Mutating an antibody Fv against a PadR family regulator

The target is a PadR family transcriptional regulator from Actinomycetes: MVDDPSPDWPAPWVRAALSTAVLAALQEEPQHGYGIAVALERRGFGRPRGGSLYPLLGGLEDEGLIAASWADGAGGPRRRVYRLTDPGHRRLQEDRDRWRALVDALGDHPPAPADADEPTDSDEPRSPTPR

The starting Fv, with its heavy and light chains each numbered sequentially, is: VH: DVQLQESGPSLVKPSQTLSLTCSVTGDSVSRKSFSWIRKFPGNRLEYMGFVLPDGIIGYNPSLKSRISITRDTSKNQYYLDLNSVTTEDTATYYCANFYLYYWGQGTLVTVSA VL: DIVLTQSPATLSVTPGNSVSLSCRASQSIKGFLHWYQQKSHESPRLLIKYTSTLVSGIPSRFSGSGSGTDFTLSINSVETEDFGMYFCQQDKNLLKTFGGGTKLEIK

Folding the sequences together gives this model.
Amino acid sequence: MVDDPSPDWPAPWVRAALSTAVLAALQEEPQHGYGIAVALERRGFGRPRGGSLYPLLGGLEDEGLIAASWADGAGGPRRRVYRLTDPGHRRLQEDRDRWRALVDALGDHPPAPADADEPTDSDEPRSPTPR
Amino acid sequence: DVQLQESGPSLVKPSQTLSLTCSVTGDSVSRKSFSWIRKFPGNRLEYMGFVLPDGIIGYNPSLKSRISITRDTSKNQYYLDLNSVTTEDTATYYCANFYLYYWGQGTLVTVSA
Amino acid sequence: DIVLTQSPATLSVTPGNSVSLSCRASQSIKGFLHWYQQKSHESPRLLIKYTSTLVSGIPSRFSGSGSGTDFTLSINSVETEDFGMYFCQQDKNLLKTFGGGTKLEIK
């Protein structure tokens, strides 16, 4: 992937989104802690220290959003490998949708009210006004 | 549209090495994780092992000293080598992604003198 | 090692009737239990993931339930296309294991 320079997100944003960024790093493939740290760095979240990353991973595991197993490395010591669970995938999608909504709420033209959804033929008003 | 396809010999003699190739299209062997599975006569399935993008490999302990899973990222392929085969290794061999959502069509390998 | 025991080994059913297939784990696998169908000369097809989540494109007559060590695949009103082998599979650990299978056949 051709990258622009990594974004350097403000610290409060990193704190707010770090758990979502971890889920995103695990979305497609299992990864060990180093792989997660590299993926976070590439996304602009910095490389969290082990003292902050592993408690976060523990919390996500306790919530059932990720699962961990041991695997042998190629000729090296055993490594703990993390993967996203089905609830983890759903949480990631929910989080992404909410972050998009937050960006819209901060824009010049706030999003239409919630009742602007395209109705089924049963009870909702016709589609929302043009945007 | 990920597609996995096994290829290799259909007949192997006892004591030889069984070598199979999985060709992957629509996804990347260098960035994704893959598995080998086999089905014996009598319909028993056995998970053989996996390879992750950064070279982490896991093998079924029952195969430990005989199995090798490797990759060639330039060809977008990964491989199974099973050493010292016996007639008990006769099976249909499948490649699949790590989570076993996508499977190849399978290839029957018979081990016979 | 996590051993999965499927029962019965063979289940004969008249189309239109409902069946349940059992999978028991030798230790708790929480919800990391998945169900596959394999018809003759085909590759396994995932039906149910994580105990009860129906995979997109699988008919709603299939459902899964259970927890911990005891799991069930139910087929409501079996159709002729449903005959074949059914396997449970666990992935609580990275190295996966399969049950011995249940053959669903016409009565």

Every structure here is computed, and every binding outcome is a prediction drawn from those structures rather than a measurement.

Trial 1. What is the binding consequence of light Y50S?

Prediction: None. The variant ranks about level with the starting design, which remains the incumbent. In CDR-L2, serine rests against target D86 just as tyrosine does, although light L94 loses touch with target A71. The aromatic ring appears dispensable here.

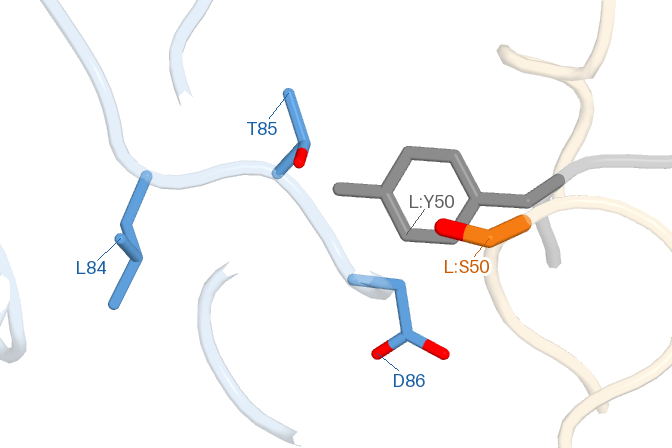
Light Y50S beside target L84, T85 and D86, with the old side chain gray, the new one orange and target residues blue. In every panel, a dashed line is a polar contact in that particular model; the discussion ignores those that don't recur across predictions.

Trial 2. Is light F32Y tolerated without loss of affinity?

Prediction: No, modelled affinity falls sharply, and the mutation is dropped. Light F32, in CDR-L1, lies against target A67 and T85, whereas the tyrosine variant cannot be placed reliably on the target. The added hydroxyl may crowd this spot or be buried without a partner.

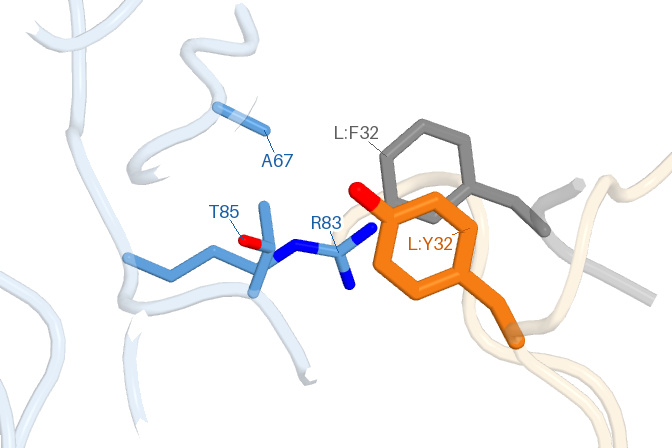
Light F32Y with target A67, R83 and T85.

Trial 3. Does heavy D54W hurt or help binding?

Prediction: It helps, and the variant becomes the incumbent. The CDR-H2 aspartate hydrogen-bonds to target H32. Tryptophan gives up that bond but spreads across target H32, Y34, G35 and V38, and the broad ring probably gains by covering more surface.

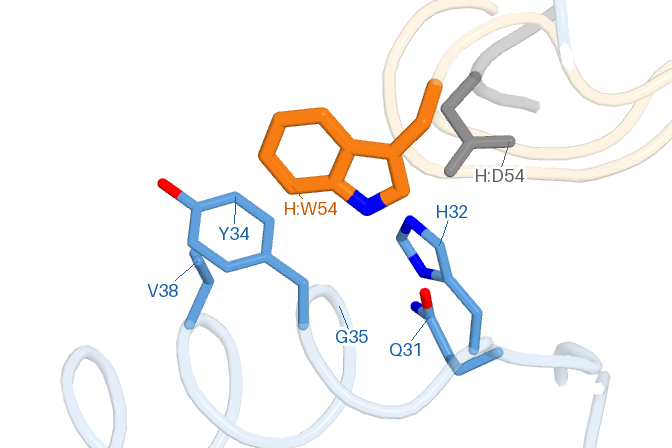
Heavy D54W with target Q31, H32, Y34, G35 and V38.

Trial 4. Does heavy Y101E make the association less stable?

Prediction: No, the computed association becomes more stable, and E101 joins W54 in the incumbent. Neither tyrosine nor glutamate makes lasting contact with the target from this CDR-H3 position, so the contacts do not explain the gain.

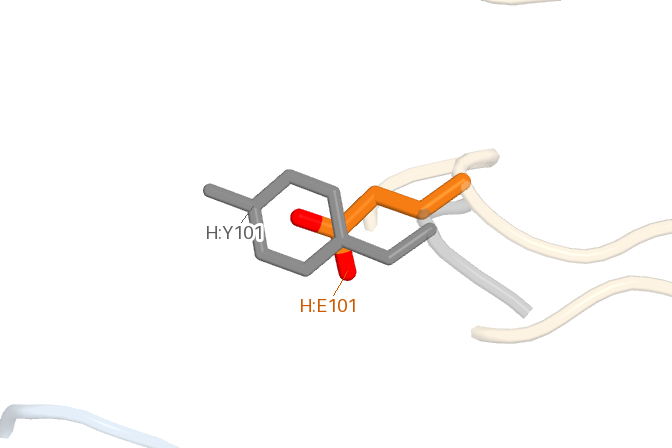
Heavy Y101E, with no target residue near enough to draw.

Trial 5. What verdict describes the effect of heavy W54D on binding?

Prediction: Decline. The fall is large, so tryptophan stays. The reversion removes the ring covering target H32, Y34, G35 and V38, and no dependable binding arrangement emerges. Since the starting design does dock with aspartate, the need for tryptophan seems to depend on the rest of the Fv.

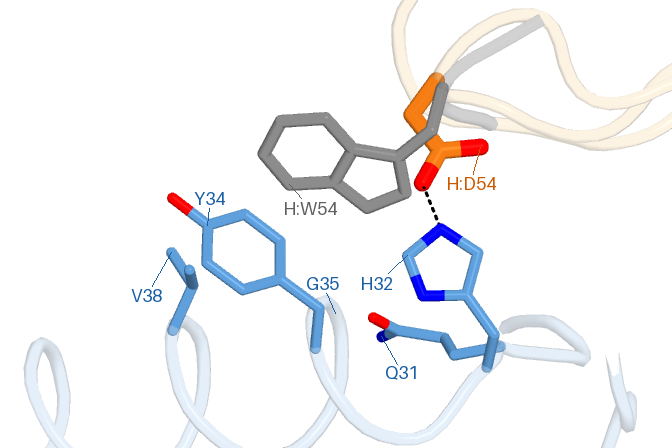
Heavy W54D with target Q31, H32, Y34, G35 and V38.

Trial 6. Can the incumbent take heavy Y59R and light Y50V/N93D/L94W without losing affinity?

Prediction: No, expected affinity is much lower, and the set is discarded. In the incumbent, heavy Y59 has no lasting target contact, light Y50 meets target D86, and light N93 grazes target S69 and R83. Light L94, in CDR-L3, sits against target S69, A71 and V81. The variant's placement is uncertain. Tryptophan may be too bulky for the leucine's site, but no single mutation can be blamed.

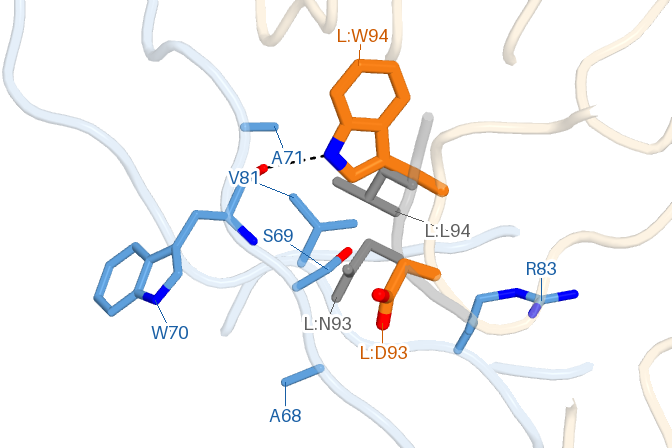
Light N93D/L94W with target A68, S69, W70, A71, V81 and R83.

Trial 7. Do heavy S33N/I57Y and light Y50M/N93S together help or hurt binding?

Prediction: They hurt badly, and none is kept. Heavy S33, in CDR-H1, hydrogen-bonds to target E29 through both backbone and side chain, and asparagine loses the backbone bond. Heavy Y57 makes new contacts with target D72 and A74, including a backbone hydrogen bond to D72. Light M50 touches target T85 as well as D86, light S93 only brushes target R83, and heavy I56 leaves target V81. A poorer grip on E29 could outweigh the additions, though the cause is not isolated.

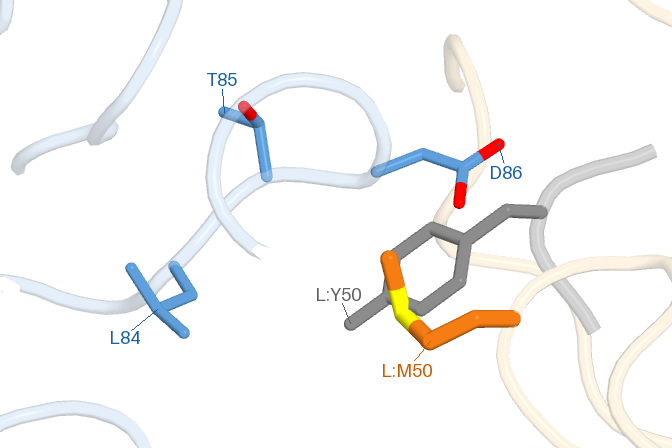
Light Y50M with target L84, T85 and D86.

Trial 8. Is the association less stable with light F32I?

Prediction: Yes, the modelled association weakens, so phenylalanine stays. Its ring now lies against target R83 and T85, while isoleucine hardly reaches R83. A new backbone hydrogen bond between heavy Y59 and target D72 does not compensate. Taken with the tyrosine result, this suggests a site suited to a flat ring with no polar tip.

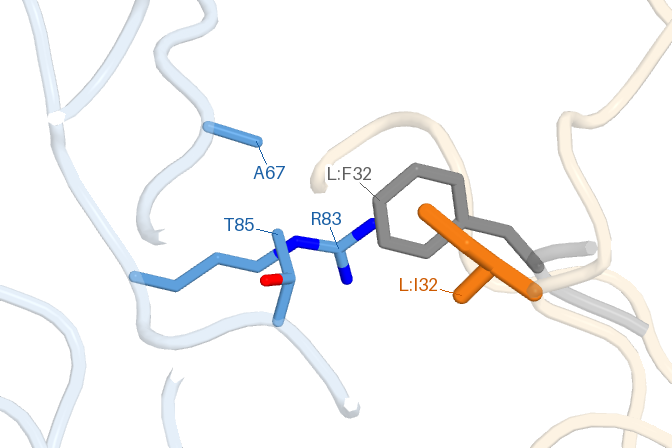
Light F32I with target A67, R83 and T85.

Trial 9. Sum up the binding consequence of heavy L52F.

Prediction: Decline. The incumbent keeps its leucine. Both side chains touch target P30 and V81, but with phenylalanine, nearby heavy W54 loses target Y34, G35 and V38. The larger ring may shift CDR-H2 without gaining anything itself.

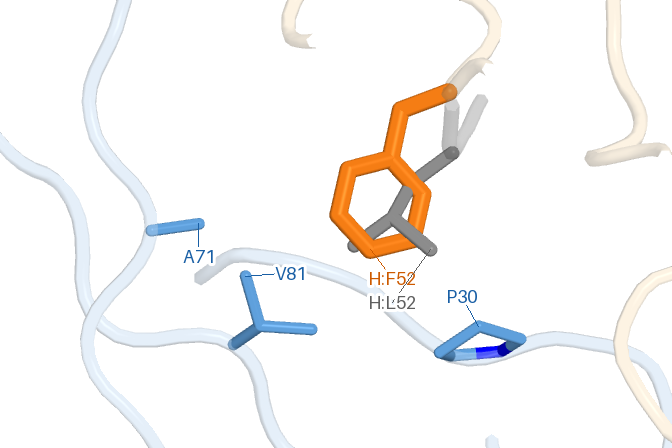
Heavy L52F with target P30, A71 and V81.

Trial 10. Is affinity preserved with heavy P53K?

Prediction: No, computed affinity drops, and proline stays. This CDR-H2 proline skims target E29, P30 and Q31. Lysine leans on E29 but brings its positive charge near target R42, while heavy K32 loses target E29 and heavy I56 loses target V81. Repulsion and a less rigid loop are both plausible causes.

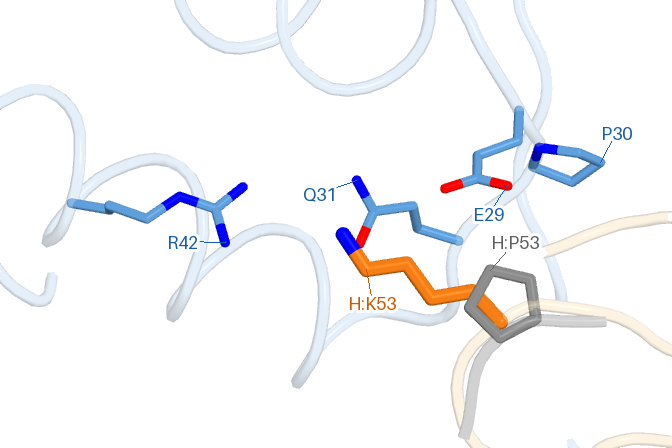
Heavy P53K with target E29, P30, Q31 and R42.

Trial 11. Say whether heavy I56T/I57F/Y59W with light F32I hurts or helps binding.

Prediction: It hurts greatly, and the incumbent stands. The variant has no trustworthy docked structure. Heavy I56 normally meets target H32, R79 and V81, and threonine offers them less nonpolar surface. Heavy I57 and Y59 have no lasting target contacts to lose. Light F32I, which removes the ring beside target R83 and T85, is unfavorable alone and probably contributes, but the other mutations' shares are unknown.

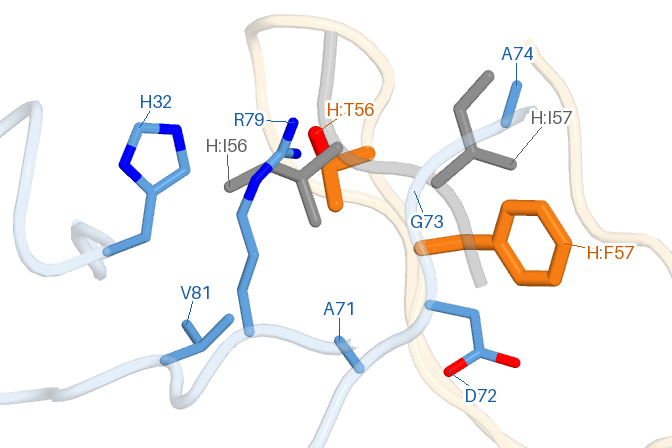
Heavy I56T/I57F with target H32, A71, D72, G73, A74, R79 and V81.

Trial 12. Do heavy V29I/L100G and light Y50S/K92M destabilize the association?

Prediction: No, the association is expected to be far more stable, and all four mutations enter the incumbent. Heavy positions 29 and 100 have no lasting target contact before or after, and light S50 still meets target D86. In CDR-L3, light M92 keeps the lysine's backbone hydrogen bond to target R83 and adds one to target S69.

Elsewhere, heavy Y99 gains a hydrogen bond to the backbone of target L26 and settles against target Q27 and E28. Heavy L52 loses target P30, and heavy I56 loses target H32 and V81. Glycine may let CDR-H3 reposition Y99, and methionine removes a positive charge near R83, but the credit belongs to the set.

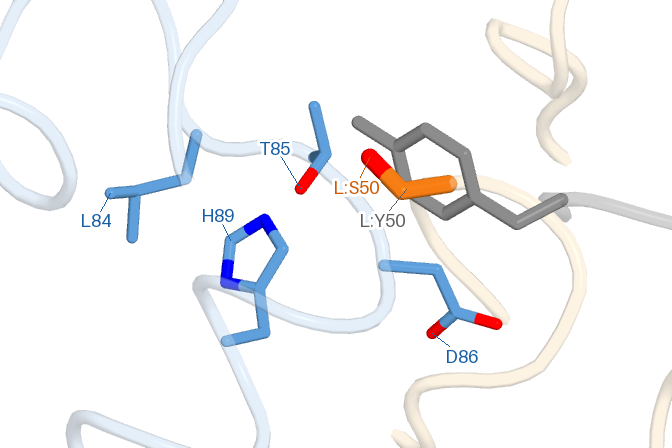
Light Y50S with target L84, T85, D86 and H89.

Trial 13. What does heavy W54D do to binding in this incumbent?

Prediction: Nothing. The two rank about equally, and tryptophan is retained. Its contact has by now narrowed to target H32. Aspartate touches and hydrogen-bonds to that histidine and forms a salt bridge with target R79, among other small shifts across the interface. These polar interactions seem to offset the lost ring, so a mutation that is very costly in trial 5 can be neutral in another background.

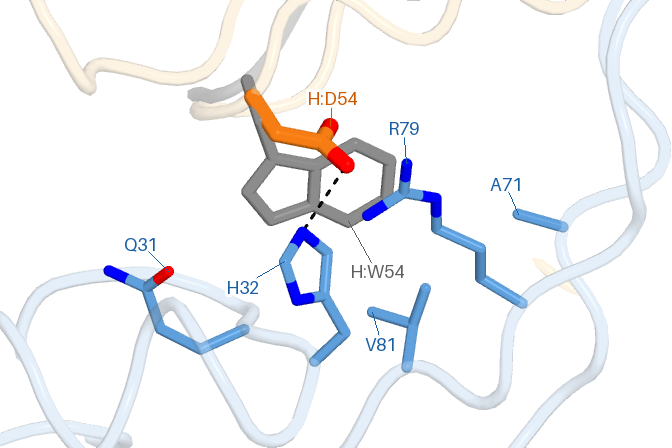
Heavy W54D with target Q31, H32, A71, R79 and V81.

Trial 14. Is heavy S33R/L52E/W54R/F98M tolerated with affinity intact?

Prediction: No, modelled affinity drops steeply, and the set is rejected. All four original residues contact the target: heavy S33 bonds to E29, heavy L52 meets V81, heavy W54 meets H32, and heavy F98 in CDR-H3 meets P30. The variant finds no convincing placement. Glutamate against valine and arginine near target R79 both look unsuitable, though their effects cannot be separated from the rest.

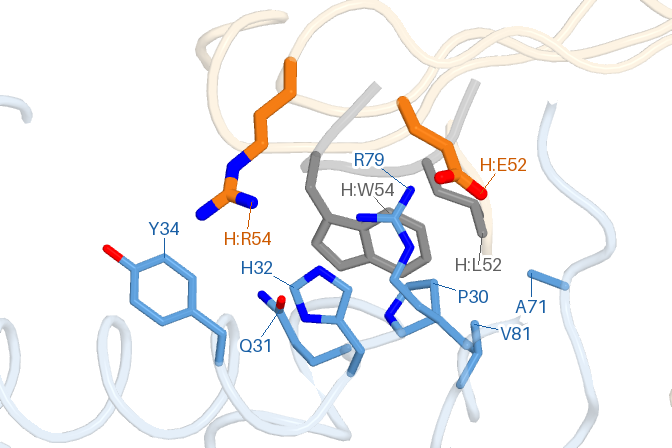
Heavy L52E/W54R, laid onto the earlier design's pose, with target P30, Q31, H32, Y34, A71, R79 and V81.

Trial 15. Does heavy R31D help or hurt binding?

Prediction: Neither, and arginine stays. In CDR-H1, heavy R31 lies against target R42 despite their like charges. Aspartate forms a salt bridge there, and light S50 gains a hydrogen bond to target H89. The contacts look better without improving the result, perhaps because water screens these charges.

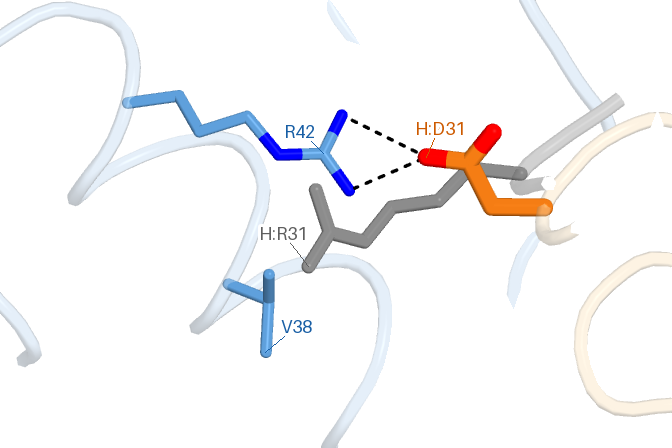
Heavy R31D with target V38 and R42.

The best design overall comes from trial 12 and carries heavy V29I/D54W/L100G/Y101E and light Y50S/K92M. Its modelled interface is confident, and it is predicted to bind far better than the start.

Its sequence is: VH: DVQLQESGPSLVKPSQTLSLTCSVTGDSISRKSFSWIRKFPGNRLEYMGFVLPWGIIGYNPSLKSRISITRDTSKNQYYLDLNSVTTEDTATYYCANFYGEYWGQGTLVTVSA VL: DIVLTQSPATLSVTPGNSVSLSCRASQSIKGFLHWYQQKSHESPRLLIKSTSTLVSGIPSRFSGSGSGTDFTLSINSVETEDFGMYFCQQDMNLLKTFGGGTKLEIK

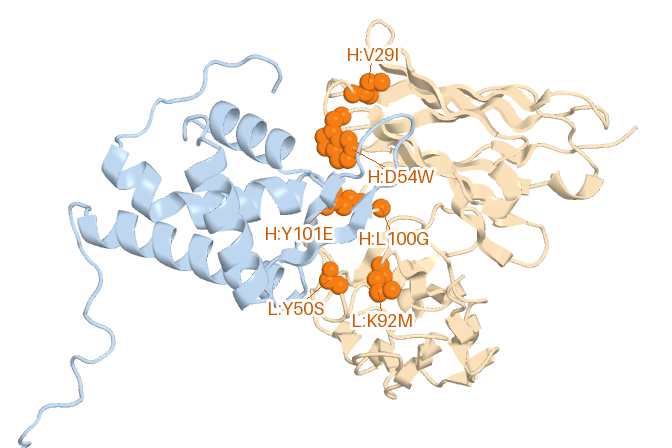
The final complex, with the target pale blue, the binder pale orange and side chains that differ from the start as orange spheres.

The predictions favor a heavy chain that grips the target from L26 to H32. That means serine at heavy 33 bonding to target E29, and aromatics at heavy 98 and 99 against target P30, with Y99 reaching the L26 backbone. CDR-H2 does better with leucine at heavy 52 and proline at heavy 53. Heavy 54, beside target H32, takes tryptophan in every background tried, but the cost of aspartate varies. Heavy E101 is favored without touching the target.

On the light chain, the predictions favor phenylalanine at 32 against target A67 and R83. The best design also has backbone bonds from light 91 and 92 to target R83, a salt bridge from light D91 to the same arginine, and light L94 against target S69, A71 and V81. Serine suffices at light 50 beside target D86, and either charge serves at heavy 31. The predictions argue against tyrosine or isoleucine at light 32, phenylalanine at heavy 52, lysine at heavy 53, and replacing the heavy chain's central contact residues all at once.